The target is NADH-quinone oxidoreductase from Bacteria division WOR-3, possibly just one domain of it.

Target sequence: MREAEAKLRERFPDAGYYRHNENRLYITVPRERVTEACRFLHLERAMRLAICTGIDTRAGYEMLYHFSDDANGGLYTLKVIAPKDDPRIESQASWFPSTDWIEREMTELMGIEFPGHPDMRPLLTSDTDWDPEEKPLRRDYQRRGDKHERG

Starting minibinder: GYYDDFLDDFDFDYNDALSIIIEPIEDEDEDGYKYVISFFPFNKRRRIREPVPIKFDEDLLYELVDDIVYLAVKGKLKTFRQVYDFVEEYFNQ

This is the structural model for those sequences.
Amino acid sequence: MREAEAKLRERFPDAGYYRHNENRLYITVPRERVTEACRFLHLERAMRLAICTGIDTRAGYEMLYHFSDDANGGLYTLKVIAPKDDPRIESQASWFPSTDWIEREMTELMGIEFPGHPDMRPLLTSDTDWDPEEKPLRRDYQRRGDKHERG
Amino acid sequence: GYYDDFLDDFDFDYNDALSIIIEPIEDEDEDGYKYVISFFPFNKRRRIREPVPIKFDEDLLYELVDDIVYLAVKGKLKTFRQVYDFVEEYFNQ
């Protein structure tokens, strides 16, 4: 349909493709190709990384890189999976500054590792009242109805 | 201090990438909690807020994430409160 999708399928013919609708495409690549795919979407196709999603699933840790094609329309979500016993995804931070803080947060909150990250300092535990021993992230608020304490 | 007051403190700045973190919860009660979704603005001057556990089902996970991201990219979801309200409404359909 769109030129960007046609170029994706030409460059990554073995990727998993899922079309959510006319404007939204998911592309799953092996984690070993994450950098090639990110560079294609950002540098070759001029797409903007808008949001990243980290998901702790039964099958592994999933990183979703949501790229927006602001010029031509469409949302292209790059998905990579890392196994929980080897939760490593190559860092994009040395060439792609938008990923620096994202990768630090994913490491601190979920334990995904990003080899090649130039400066993997804690964000949340060094700057907040956050307890560094709370991994994974735990939330327990008034929505459950049994905790009403205030700070 | 109050939970609702914190929900209005964060605006998305699309010049700074946003993180969404989704983790499974242990099914220790029978109300069916499956996943917790957390939203983190990247502005260093804002504190990270504790996310609210929101009940949803794994088979809706990717559809929910995709809808949030699309609306955020289009400027229709601009605050953590709006995202939170969208998620609640999504599961009350």
């Amino acid at each position: 349909m769109r030129e960007a999708e046609a170029k994706l399928r030409e460059r990554f013919p073995d990727a998993g493709y899922y079309r959510h609708n006319e404007n939204r495409l998911y592309i799953t690549v092996p984690r070993e190709r994450v950098t090639e795919a990110c560079r294609f979407l950002h540098l070759e196709r001029a797409m903007r990384l808008a949001i990243c999603t980290g998901i702790d699933t039964r099958a592994g840790y999933e990183m979703l890189y949501h790229f927006s094609d602001d010029a031509n329309g469409g949302l292209y979500t790059l998905k990579v999976i890392a196994p929980k016993d080897d939760p490593r995804i190559e860092s994009q931070a040395s060439w792609f500054p938008s990923t620096d803080w994202i990768e630090r947060e994913m490491t601190e909150l979920m334990g995904i590792e990003f080899p090649g990250h130039p400066d993997m300092r804690p964000l949340l535990t060094s700057d907040t009242d956050w307890d560094p021993e709370e991994k994974p992230l735990r939330r327990d608020y008034q929505r459950r109805g049994d905790k009403h304490e205030r700070g | 201090g109050y939970y609702d007051d914190f929900l209005d403190d964060f605006d998305f700045d699309y010049n700074d990438a946003l993180s969404i973190i989704i983790e499974p919860i242990e099914d220790e009660d029978e109300d069916g909690y499956k996943y917790v979704i957390s939203f983190f603005p990247f502005n260093k001057r804002r504190r990270i807020r504790e996310p609210v556990p929101i009940k949803f089902d794994e088979d809706l996970l990717y559809e929910l994430v995709d809808d949030i991201v699309y609306l955020a990219v289009k400027g229709k979801l601009k605050t953590f409160r709006q995202v939170y309200d969208f998620v609640e409404e999504y599961f009350n359909q």

Every structure and change in binding here is a computed prediction, not an observation.

Does Y62→L/V73→E bind more tightly or more loosely than the template, the best design so far? Prediction: far more loosely. In the binder's second helix, Y62 touched target I55 and hydrogen-bonded to target E62, while V73 touched target S68. Leucine cannot make that bond and glutamate adds charge, but with no reliable pose, neither can be singled out.

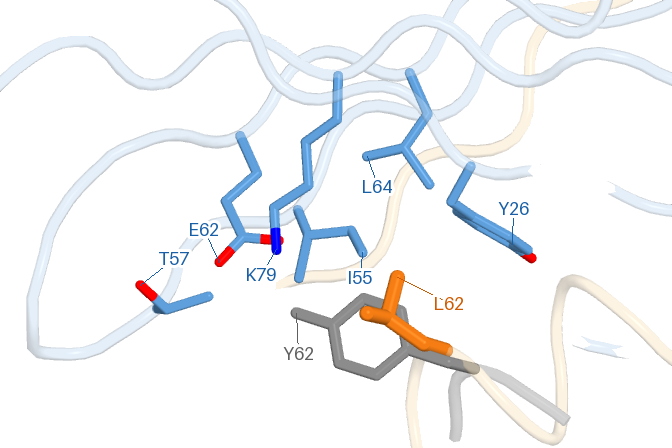
Y62→L near target I55, E62 and K79, with the old side chain gray, the new orange and the target blue. Each close-up shows one of several predicted models, with close polar atoms joined by dashes; the text follows the consensus of the predictions, so the two can differ.

Does Y33→F/P53→S make the binder less effective? Prediction: yes, much less, with no dependable pose. Neither loop residue had a steady hold on the target, so the contacts do not explain the loss.

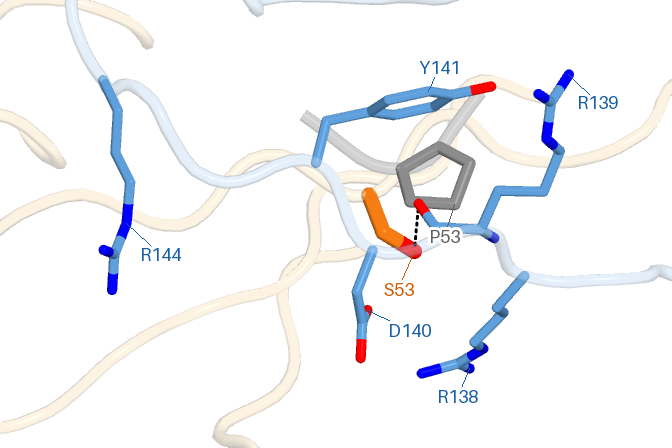
P53→S near target R138, Y141 and R144.

How does Y2→N/E50→S/D66→Y/V69→L alter the interaction? Prediction: it is greatly diminished, and the pose is uncertain. Binder Y2 and E50 had no steady contacts, but helical D66 formed a salt bridge with target R24, and V69 nestled against target I51, H66 and L75. Losing the charge or crowding that patch may be responsible.

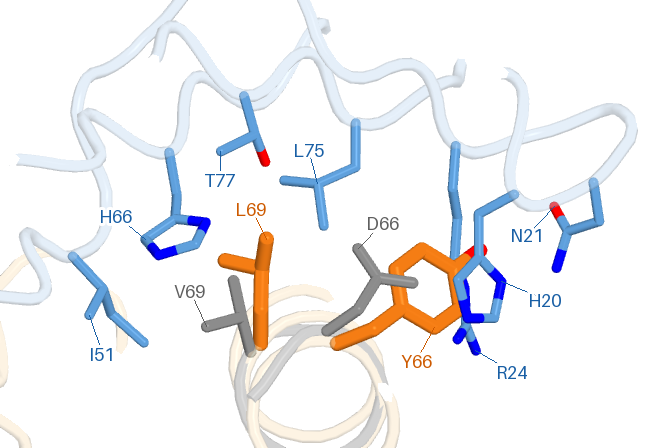
D66→Y/V69→L, overlaid on the earlier pose, near target R24, I51 and H66.

Is binding tighter or looser with I20→M/I22→R/E23→D/Y70→W? Prediction: far looser, with no convincing pose. In the binder's first strand, I20 and I22 paired with the target backbone at C52, G54 and D56 and covered I51, T53 and I55. Binder E23 only grazed the target, and Y70 lay against target R24 and L75. Replacing branched, strand-favoring isoleucines may upset the pairing.

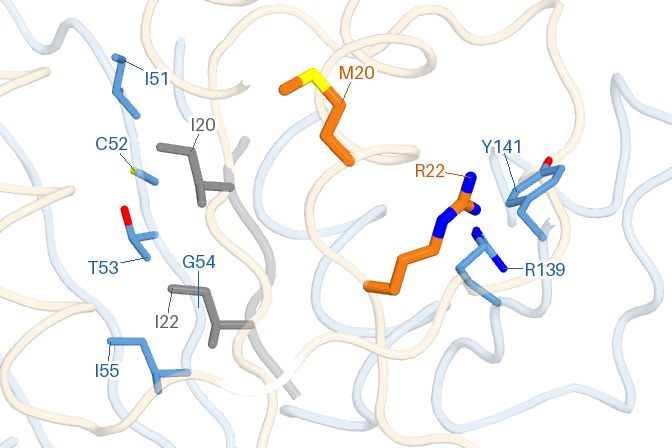
I20→M/I22→R, overlaid on the earlier pose, along target I51 to I55.

Does I22→V/P24→R/I48→L/P51→S weaken binding? Prediction: no, it is about equal, and the template stays. Binder V22, still branched and nonpolar, keeps isoleucine's backbone bonds and contact with target I55. Binder R24 reaches beyond target D56 to T57 and R58, but nears the positive charges of R58 and K84. The other two barely meet the target.

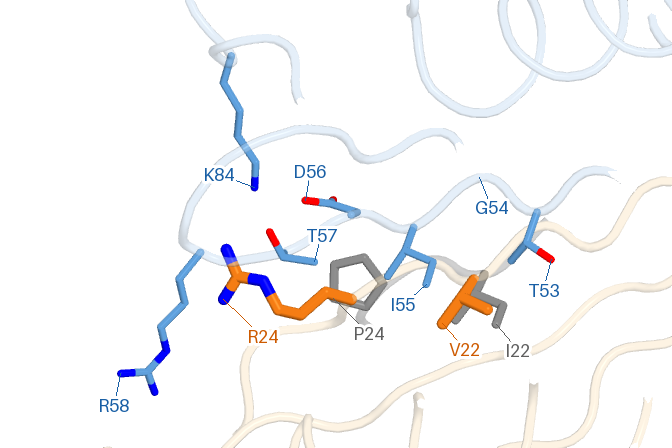
I22→V/P24→R near target I55, D56, R58 and K84.

What does Y2→F/E23→P do to the interaction? Prediction: it is sharply diminished, leaving no trustworthy pose. Binder Y2 had no steady contact, and E23 only brushed target D56 and L109. Proline, lacking a backbone hydrogen to donate, may distort the pairing strand.

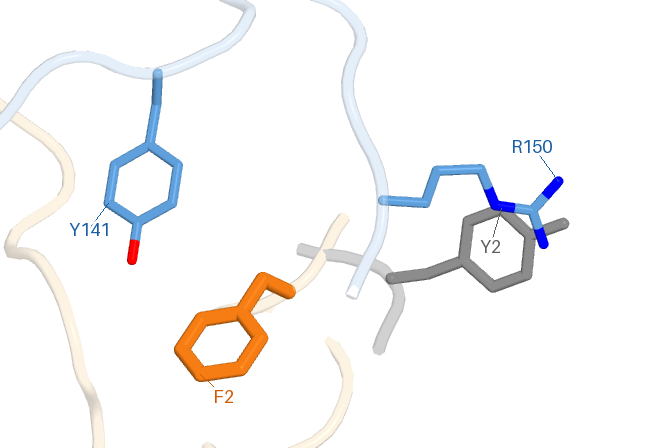
Y2→F, overlaid on the earlier pose, near target Y141 and R150.

Would S19→I/V52→W grip more tightly or more loosely? Prediction: more loosely. Binder S19 hydrogen-bonded to target E105; isoleucine rests against I102 and E105 but has no hydroxyl to offer. Binder position 52 stays clear of the target, and the shifted pose breaks binder D67's salt bridge with target R24. The lost polar contacts probably contribute.

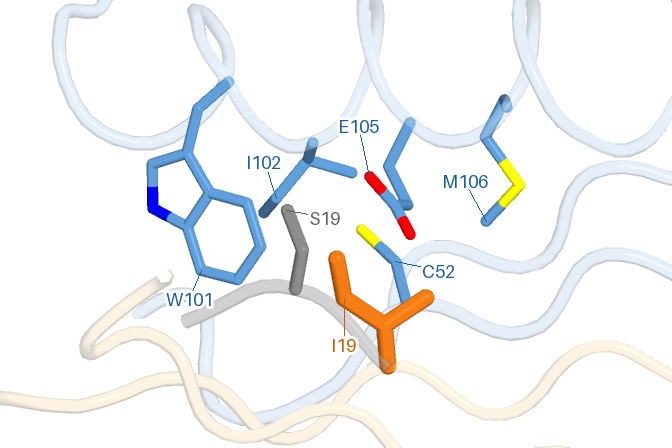
S19→I near target I102, E105 and M106.

Is the binder less effective with E50→L/D57→S? Prediction: no, more effective, and this becomes the template. Neither position, in the third strand or a later loop, steadily touches the target before or after. The pose shifts, bringing binder F40 onto target L124, but the contacts offer no clear explanation.

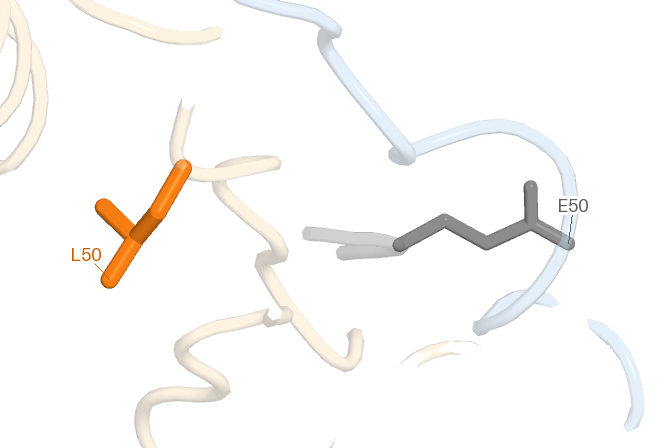
E50→L, with the old binder overlaid on the new pose and no target residue near enough to draw.

How does D66→W/E88→K affect the interaction? Prediction: it is diminished. Binder W66 lies against target H20 and Y26 but gives up aspartate's salt bridge with target R24, while position 88 makes no steady contact either way. As in the round with tyrosine, a large ring seems a poor substitute for this small acid.

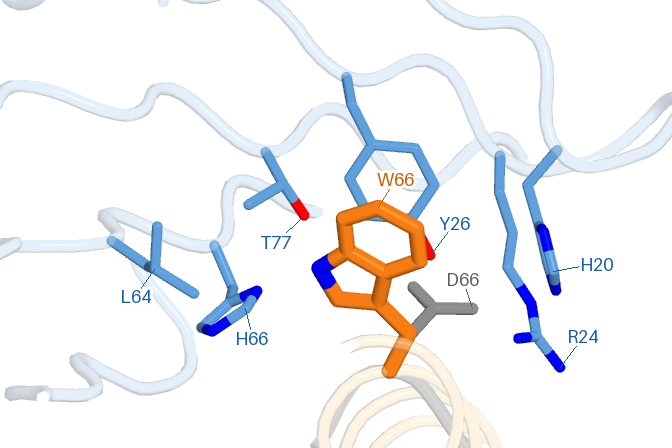
D66→W near target H20, R24 and Y26, with the old binder overlaid on the new pose.

Does A17→M/I48→L tighten or loosen binding? Prediction: it tightens it, and both changes enter the template. Just before the pairing strand, binder A17 touched only target I102; the longer methionine also reaches L49, A50 and S98. Binder L48 meets target L137, as do binder Y3, R49 and L50 in the shifted pose. Since I48→L appeared in a neutral round, methionine's wider nonpolar contact is the likelier cause, though unproven.

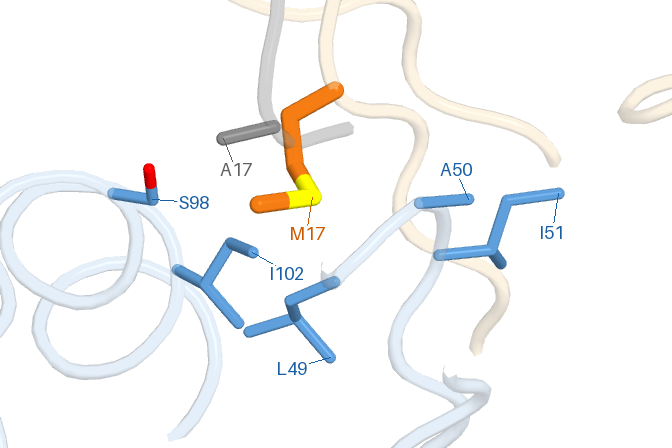
A17→M near target L49, A50, S98 and I102.

Does D31→T/Y33→I/R47→N/V65→P impair the binder? Prediction: yes, severely, and no pose is credible. In the binder's loops, D31 formed a salt bridge with target R138, Y33 grazed that arginine, and R47 leaned on target W130. Binder V65 touched target T53 from the second helix, which proline could kink.

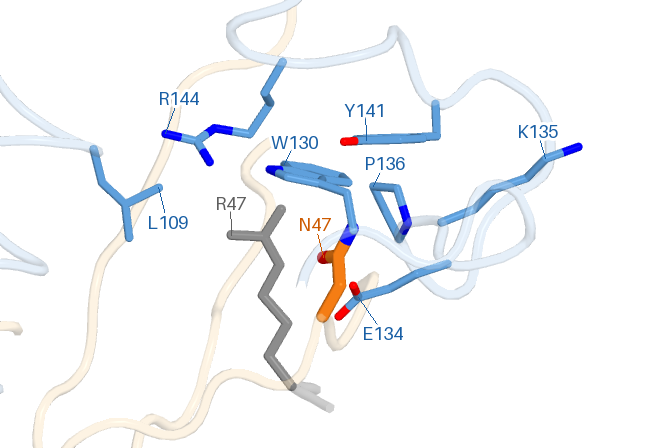
R47→N, overlaid on the earlier pose, near target W130, E134 and P136.

What happens to the interaction with E28→D/Y35→V/R46→W/R49→L? Prediction: it is diminished. Binder R49 sat against target P136 and bonded to L137's backbone; leucine merely skims R138. The other three had little or no contact. The pose also shifts, breaking binder S19's hydrogen bond to target E105, so the cost may be partly indirect.

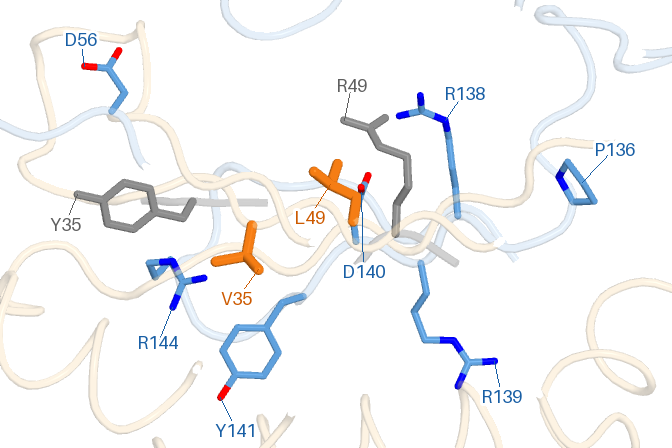
R49→L/Y35→V near target D56, P136 and R138.

Will P24→R/F56→I/Y62→K/Y90→F hold more tightly or more loosely? Prediction: more tightly, and all four join the template. Binder K62 replaces tyrosine's hydrogen bond to target E62 with a salt bridge, and binder R24 forms another with target D56, despite nearby target K79 and K84. Binder F90 gains contact with target R144, and I56 grazes target R143. Charge pairing plausibly helps, although P24→R brought no net gain with its earlier companions.

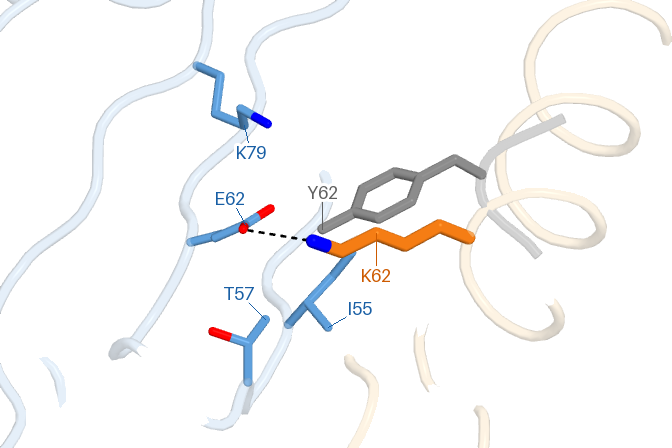
Y62→K near target I55, E62 and K79.

Does I21→V/D66→P reduce the binder's effectiveness? Prediction: yes, drastically. Binder V21 retains contact with target M106, L109 and M110 but loses E105. Binder P66 gives up aspartate's hydrogen bond to target Y26, though its backbone bonds to target R24. Proline may strain the helix, and binder L18 also loses its backbone pairing with target A50.

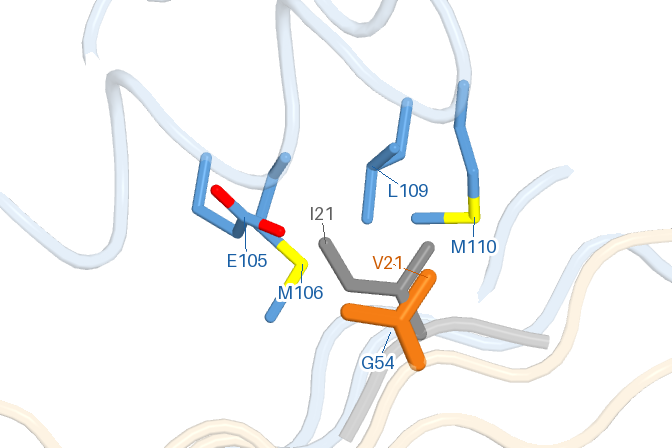
I21→V near target E105, M106, L109 and M110.

How does Y84→F/F91→L change the interaction? Prediction: it is essentially unaltered, so the template stays. In the binder's last helix, Y84 touched target K135 and L137 and hydrogen-bonded to P136's backbone, while F91 touched L137 and Y141. Both replacements lose these contacts. New ones elsewhere, including binder F40 with target L124, may compensate.

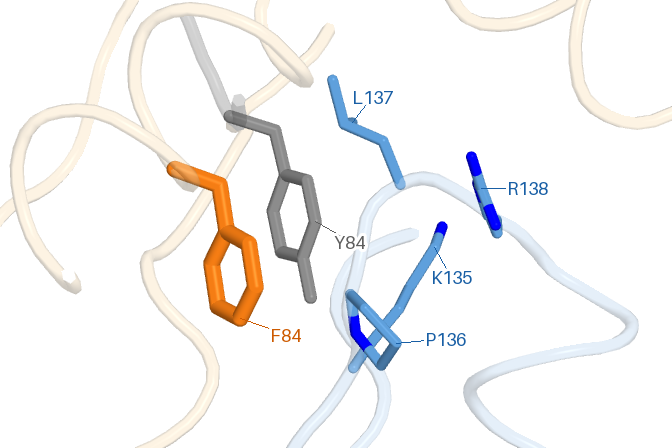
Y84→F near target K135, P136 and L137.

The best design carries A17→M/P24→R/I48→L/E50→L/F56→I/D57→S/Y62→K/Y90→F and is predicted, in a confident pose, to bind far better than the start.

Final sequence: GYYDDFLDDFDFDYNDMLSIIIERIEDEDEDGYKYVISFFPFNKRRRLRLPVPIKISEDLLKELVDDIVYLAVKGKLKTFRQVYDFVEEFFNQ

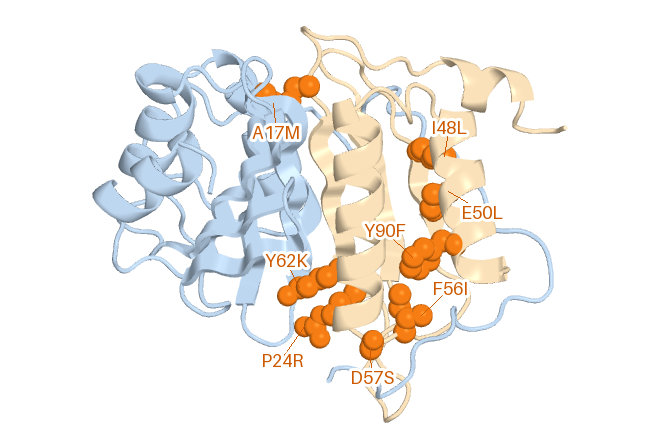
The final complex, with the target pale blue, the binder pale orange and changed side chains as orange spheres.

The predictions favor a binder strand, L18 to I22, paired with the target backbone from A50 to D56. It suits branched nonpolar residues at binder positions 20 to 22, a small hydrogen-bonding side chain at 19 for target E105, and methionine at 17 to reach target L49 and I102. Around it, they favor positive charges at binder 24 and 62 facing target D56 and E62, aspartate at 66 near target R24 and Y26, and compact valines at 69 and 73 over target I51. Aromatic contacts from the last helix to the target's tail appear replaceable.

They disfavor new prolines in the pairing strand or second helix, large rings at binder 66, and arginine at 22. Every change came with others, so these preferences remain inferences.